The starting design was a 93-residue minibinder with three helices, set against an ArsR family transcriptional regulator from Bacillales. All structures and binding effects described here are computational predictions, and none was measured.

Target sequence: MDNDIKQAIGIFKALGEENRMKITKILVTENNLCCTEISRELESIAGSTLSHHLKILTECGILSTYKDGTYKYYQVDHELLKRFAPFVLE

Starting binder sequence: LSEELREKMLQEGLRRLREYVRENGKKLAKKKGVHFEYDEERQREMERLFRILFKKFMEKVENDEDEDEEELPSNIPAFFFFMMDYVLRLVLQ

Predicted complex (target, then binder):
């Protein structure tokens, strides 16, 4: 219970920024995107700002990452979203 | 934040929670296959959970040292929604 509340607060704080909510929704729809692909979907965000948002989303657990060649890919943790913010999946 | 402002924010959040439950409780319950009827005991439980979440959120935000995101006022409506939805779903389980 207390650990879940701490995790919920971190997730809510991460999703409370407009661009991070957009990034999360993009990755719910188009799983496994790299930075360039995410930036293209957003159309108006600086690369250094995007990297910062991706770091925050990864640190709270909403995103996980892996490398395929020279590119770093991001994907949402659907189980985590189902548990704490299911409205994002709906 | 002052204690007075924090209390005013909490009371606004609790007002929004009551409204959210009245507007969405039956719809979400129907989607989950459970019966929902407005009940002061359930409302008190949801308010108790909301107070816990609000307190933890305020502690987290005030203790954050290295964030370039929006300040507390710009996040409040979104955070209230996240908490209200989470609390309602927990009680409907």

The binder met the target mainly through its second and third helices. On helix 2, K56, F57 and K60 gathered around target I9, with K56 also reaching target I5 and forming a salt bridge with target D2. In the following loop, D64 and E67 both paired with target K13.

Helix 3 presented a largely aromatic face. Its F79, F82, M83 and Y86 surrounded target F12, while F81 and F82 lay against target F87. Near the end of that helix, R89 rested on target P86 and formed a salt bridge with target E90.

Each candidate was made from the best design so far, the incumbent, and compared with it. Mutations always refer to binder residues.

## Candidate 1: positions 81 and 85

The first candidate was F81→K + D85→E, and the predicted call was a large reduction in binding. Binder F81 had lain against target F87, while D85 only grazed target P86 and F87. The variant could not be placed on the target with confidence, so there were no new contacts to inspect. Replacing an aromatic ring with a charged lysine plausibly spoiled a hydrophobic contact, though the longer acid at 85 may have contributed.

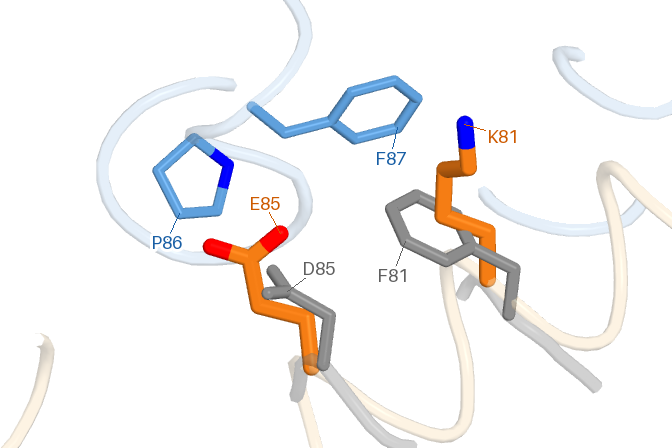
F81→K + D85→E near target P86 and F87, with old side chains in gray, new ones in orange and target residues in blue. Here and below, any dashes link polar atoms that lie close in one sampled model; the text goes by what most predictions agree on, which may be fewer bonds.

## Candidate 2: positions 60 and 68

With K60→L + D68→T, affinity for the target was expected to increase. Binder L60 kept the lysine's contact with target I9 and added target K6. Leucine probably suited this spot because it offered a nonpolar surface to I9 without bringing a positive charge near K6. Loop position 68 made no lasting contact before or after, although its share of the gain was not isolated.

Elsewhere, binder S74 and N75 gained backbone hydrogen bonds to target G16, while D64 lost its salt bridge to target K13. Both mutations were carried forward in the new incumbent.

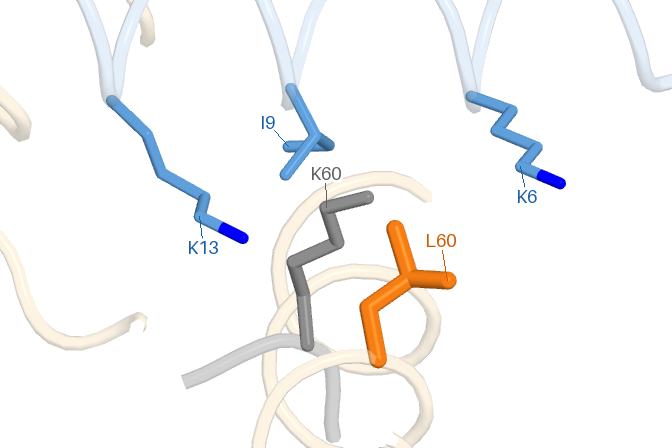
K60→L with target K6, I9 and K13.

## Candidate 3: positions 73, 74 and 83

Against the target, the P73→K + S74→K + M83→L form was predicted to perform far worse than the incumbent. Binder P73 had brushed target K13 and G16, and neither new lysine held a contact. The backbone hydrogen bonds from binder 74 and 75 to target G16 disappeared, while L83 still met target F12 as the methionine had. Removing the proline may have altered the start of helix 3, but the contacts did not single out a cause.

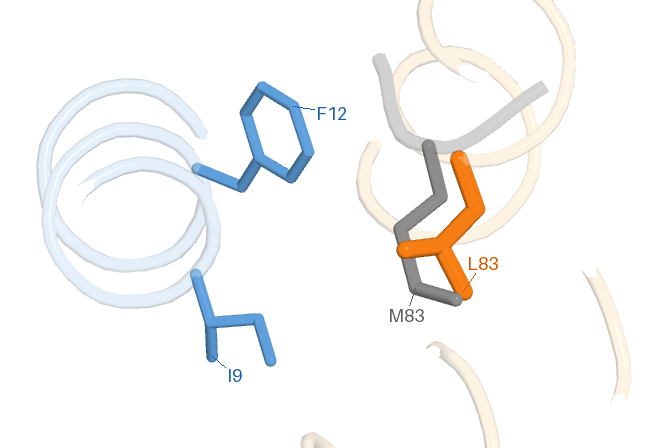
M83→L with target I9 and F12.

## Candidate 4: positions 57, 74 and 86

As a result of F57→M + S74→P + Y86→F, predicted affinity was neither gained nor lost, and the incumbent stayed. Binder F86 touched the same target residues as the tyrosine, A8, F12 and F84, suggesting that the ring mattered more than its hydroxyl. M57 had only a faint hold on target I9. Both backbone hydrogen bonds to target G16 were again lost, this time with no net cost, so they were probably not essential.

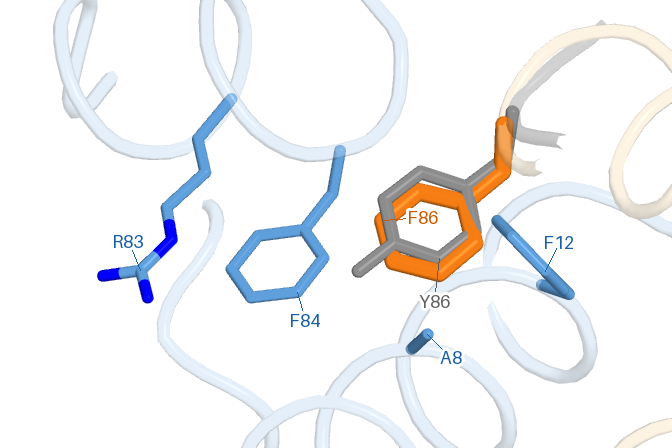
Y86→F with target A8, F12, R83 and F84.

## Candidate 5: positions 71, 74 and 79

For E71→I + S74→D + F79→L, the predicted call was much weaker binding. Binder F79 had spanned target I9, F12 and K13, and the smaller leucine reached only the last two. I71 lost the glutamate's marginal contact with target K13, and D74 made no stable contact. A new salt bridge from binder E69 to target R20 did not compensate. The loss of a broad ring beside target F12 was a plausible cause, though it was not tested alone.

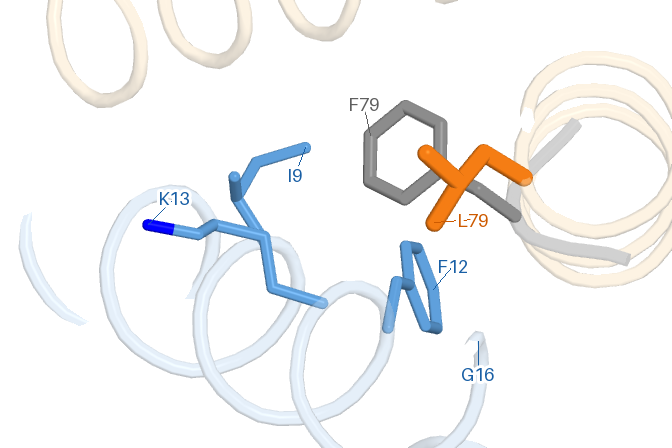
F79→L with target I9, F12, K13 and G16.

## Candidate 6: positions 31 and 86

With K31→R + Y86→H, affinity was expected to fall sharply. In the incumbent, K31 on binder helix 1 formed a salt bridge with target E90, and Y86 sat against target A8, F12 and F84. No reliable binding arrangement emerged for the variant. Arginine preserved the charge at 31, which made histidine the likelier culprit. It is smaller and more polar than tyrosine or phenylalanine, and probably a poor match for that hydrophobic patch.

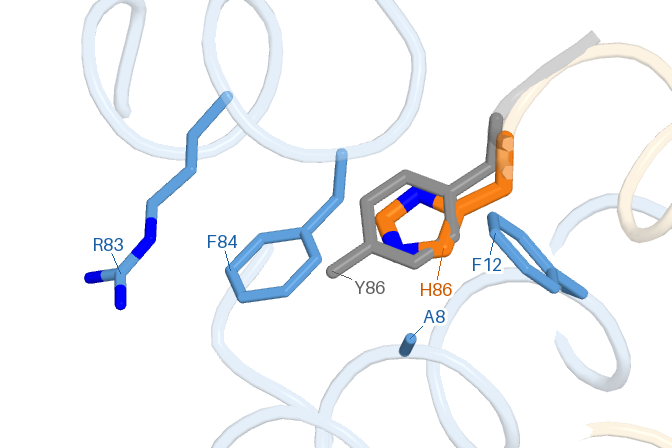
Y86→H, laid onto the earlier design's pose, with target A8, F12, R83 and F84.

## Candidate 7: positions 71 and 81

The E71→Q + F81→E form performed far worse than the incumbent in the prediction. Binder Q71 skimmed target K13 much as the glutamate had, but E81 gave up the contact with target F87. Binder F82 and D85 picked up contacts with that ring without rescuing the design. Together with candidate 1, this suggested that a charge of either sign was unwelcome at 81.

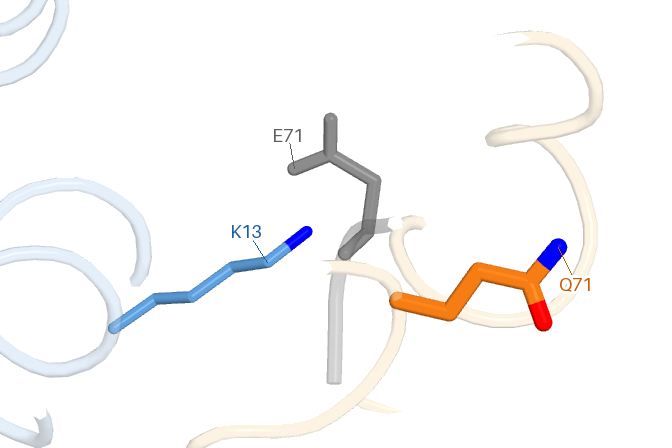
E71→Q beside target K13.

## Candidate 8: positions 53 and 75

As a result of L53→H + N75→L, much of the predicted affinity was lost. Binder L53 on helix 2 had nestled against target I5 and I9, while N75 touched target G16 and hydrogen-bonded to it through the backbone. The variant's position on the target was uncertain. A polar ring would be expected to fit poorly against two isoleucines, but the effect of L75 could not be separated from that.

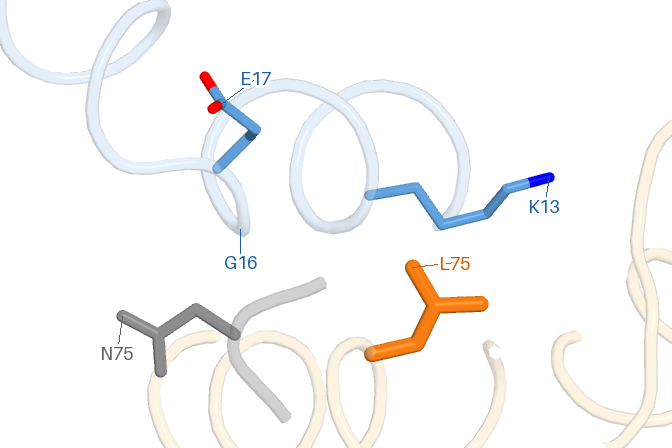
N75→L, laid onto the earlier design's pose, with target K13, G16 and E17.

## Candidate 9: positions 31, 56 and 60

Next came K31→S + K56→R + L60→P, and the predicted call was reduced binding. Binder S31 lost the salt bridge to target E90. R56 kept only target I5 of the lysine's partners I5, K6 and I9, and P60 let go of target K6 and I9. Proline also lacks the backbone NH that a helix uses for hydrogen bonding, so it may have distorted helix 2. All three mutations removed contacts, and any could have contributed.

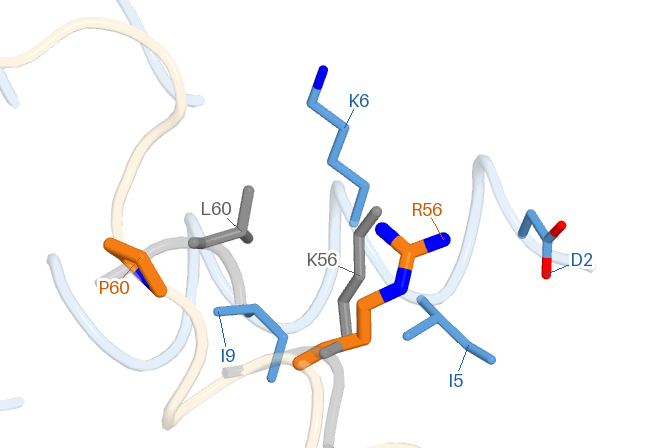
K56→R + L60→P with target D2, I5, K6 and I9.

## Candidate 10: positions 53 and 89

With L53→K + R89→L, affinity was expected to drop steeply. Binder L53 had covered target I5 and I9, and R89 had combined a contact with target P86 and a salt bridge to target E90. The prediction did not settle on a trustworthy complex. The pair put a charge at a hydrophobic site and removed one from an ion pair, and either change might have been enough.

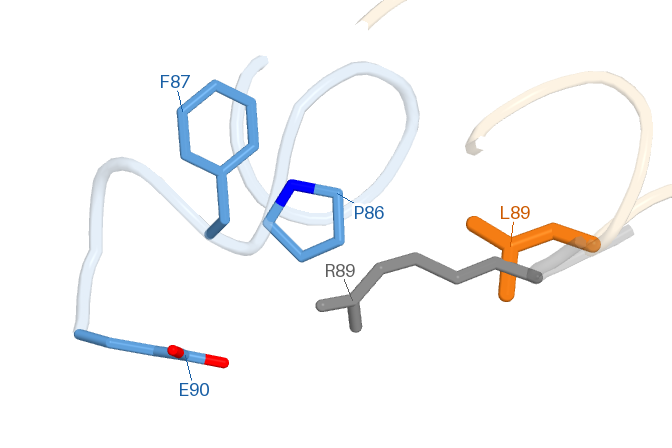
R89→L with target P86, F87 and E90.

## Candidate 11: positions 53, 81 and 89

Against the target, L53→V + F81→Y + R89→H was modelled as far worse than the incumbent. The original residues had served target I5 and I9, target F87, and target P86 and E90, respectively, and the variant had no dependable docked structure. Valine is nonpolar but shorter than leucine, and it favors helices less. Histidine is mostly uncharged at neutral pH and would be a weak substitute in a salt bridge. Tyrosine kept a ring at 81, but the three effects could not be disentangled.

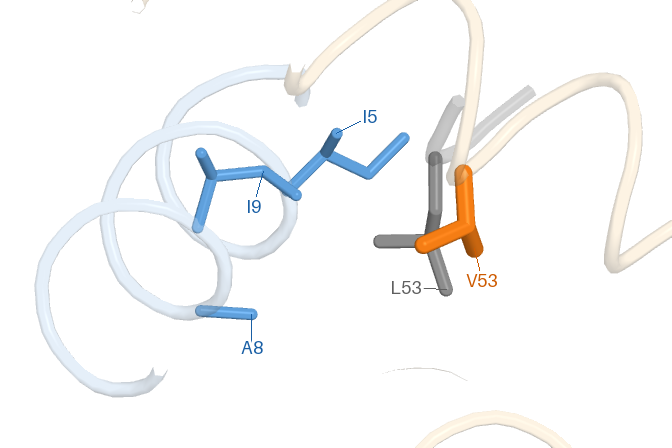
L53→V, laid onto the earlier design's pose, with target I5, A8 and I9.

## Candidate 12: positions 53 and 79

L53→R + F79→R resulted in a large loss of predicted affinity. Both original binder residues had touched target I9, with L53 also reaching target I5 and F79 reaching target F12 and K13. Again no credible pose was found. Two positive charges facing a hydrophobic surface, one of them beside target K13, were probably hard to accommodate. Every replacement of L53 had now coincided with an uncertain pose, although always alongside other mutations.

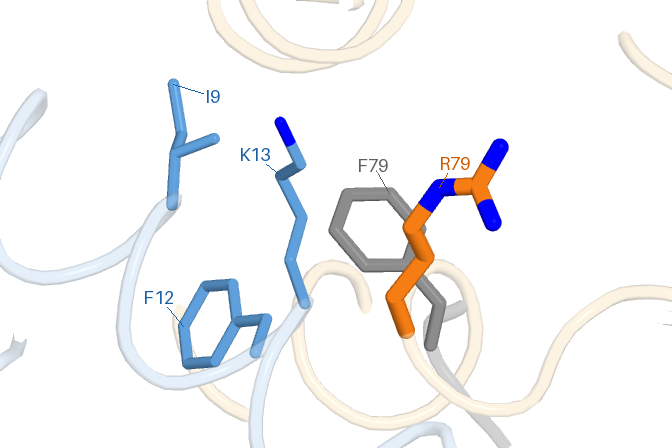
F79→R with target I9, F12 and K13.

## Candidate 13: positions 57, 74 and 79

For F57→L + S74→K + F79→Y, the predicted call was enhanced binding. Binder L57 kept target I9 and added target K13. Y79 held on to target F12 and K13, exchanging target I9 for G16. Binder L60, V61 and D64 also closed in on target K13, whose long hydrocarbon stem can serve as a packing surface. That closer fit may explain the gain, though no single mutation could be credited.

Binder K74 made no persistent contact, and the backbone hydrogen bonds to target G16 were lost. Since S74→K had also appeared in candidate 3, it was unlikely to explain that loss by itself. All three mutations passed into the new incumbent.

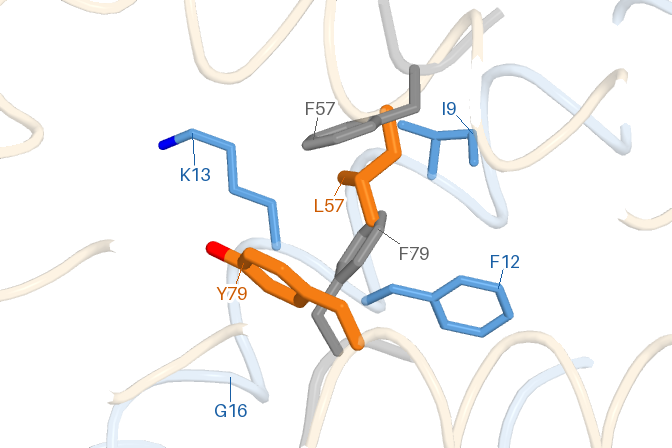
F57→L + F79→Y with target I9, F12, K13 and G16.

## Candidate 14: positions 60, 81 and 86

With L60→E + F81→A + Y86→V, affinity was expected to decrease greatly. Binder L60 had lain against target I9 and K13, F81 against target F87, and Y86 against target A8, F12 and F84. The variant could not be docked convincingly. Two rings shrank to small side chains and a leucine became an acid, which probably stripped away too much hydrophobic surface at once.

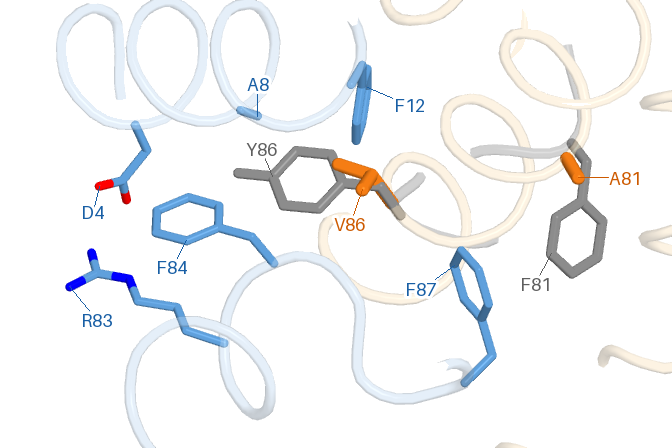
F81→A + Y86→V with target residues including A8, F12, F84 and F87.

## Candidate 15: positions 75 and 81

The N75→F + F81→Y form was predicted to perform worse than the incumbent. Binder F75 kept target G16 and added target E17, Y81 still met target F87, and binder M83 gained target I9. These contacts did not account for the decline. A nonpolar ring beside an acid, or a hydroxyl in a hydrophobic contact, might have carried a cost.

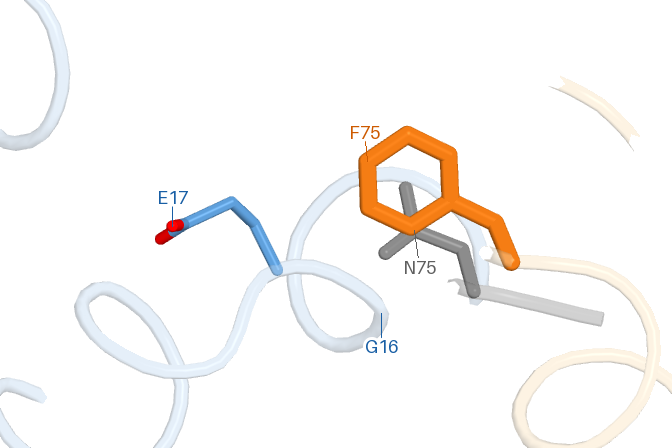
N75→F with target G16 and E17.

## Candidate 16: positions 82 and 83

As a result of F82→Q + M83→I, predicted affinity was gained. Binder F82 had touched target F12, L15, G16, M21 and F87. The glutamine gave up G16 and M21, kept the rest and added a hydrogen bond to the backbone of target F12. Binder I83 stayed against target F12, L53 shifted from target I9 to F12, L57 also reached target F12, and A78 met target G16.

A polar side chain may have worked here because it found a hydrogen-bond partner while its neighbors drew in around target F12. The two mutations were not separated, and both were kept.

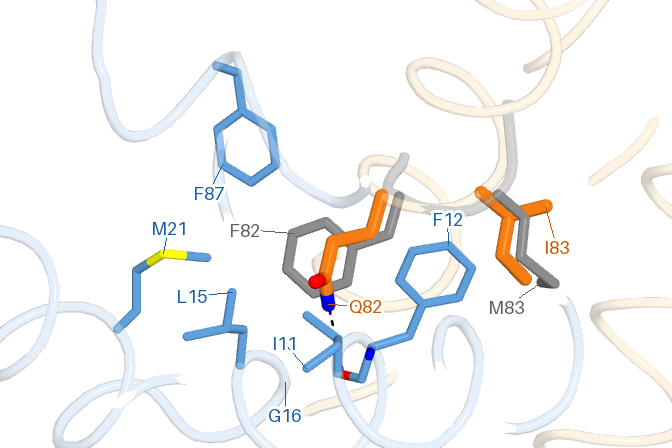
F82→Q + M83→I with target I11, F12, L15, G16, M21 and F87.

## The final design and what the target wants

Candidate 16 was the best design overall, with a confidently modelled interface and much better predicted binding than the start. It carried F57→L + K60→L + D68→T + S74→K + F79→Y + F82→Q + M83→I.

Final binder sequence: LSEELREKMLQEGLRRLREYVRENGKKLAKKKGVHFEYDEERQREMERLFRILFKKLMELVENDEDETEEELPKNIPAYFFQIMDYVLRLVLQ

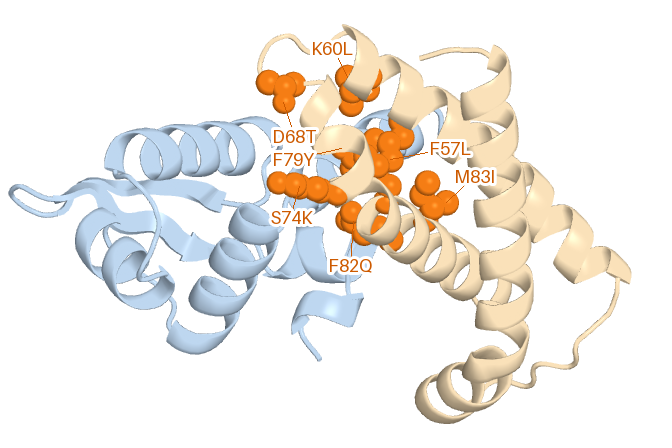
The whole final complex, with the target in pale blue, the binder in pale orange and the side chains that differ from the start as orange spheres.

The predictions favored a nonpolar cover over target I5, I9, F12 and the stem of K13. Binder helix 2 supplied it through leucines at 53, 57 and 60, supported by K56 and V61. On helix 3 they favored an aromatic ring at 79, phenylalanine at 81 against target F87, and tyrosine or phenylalanine at 86 against target A8, F12 and F84. Glutamine at 82, bonded to the backbone of target F12, was favored together with isoleucine at 83.

Charge fitted best around the rim, where binder D64, E67 and R89 paired with target K13, R20 and E90, respectively. Binder 74 tolerated different side chains, and its backbone bond to target G16 appeared dispensable.

Because mutations always came in groups, the cautions for single positions are inferences. The predictions argued against replacing binder L53 or R89, putting a charge at 79 or 81, shrinking the rings at 79, 81 or 86, placing proline or an acid at 60, and adding hydrophobic bulk at 75.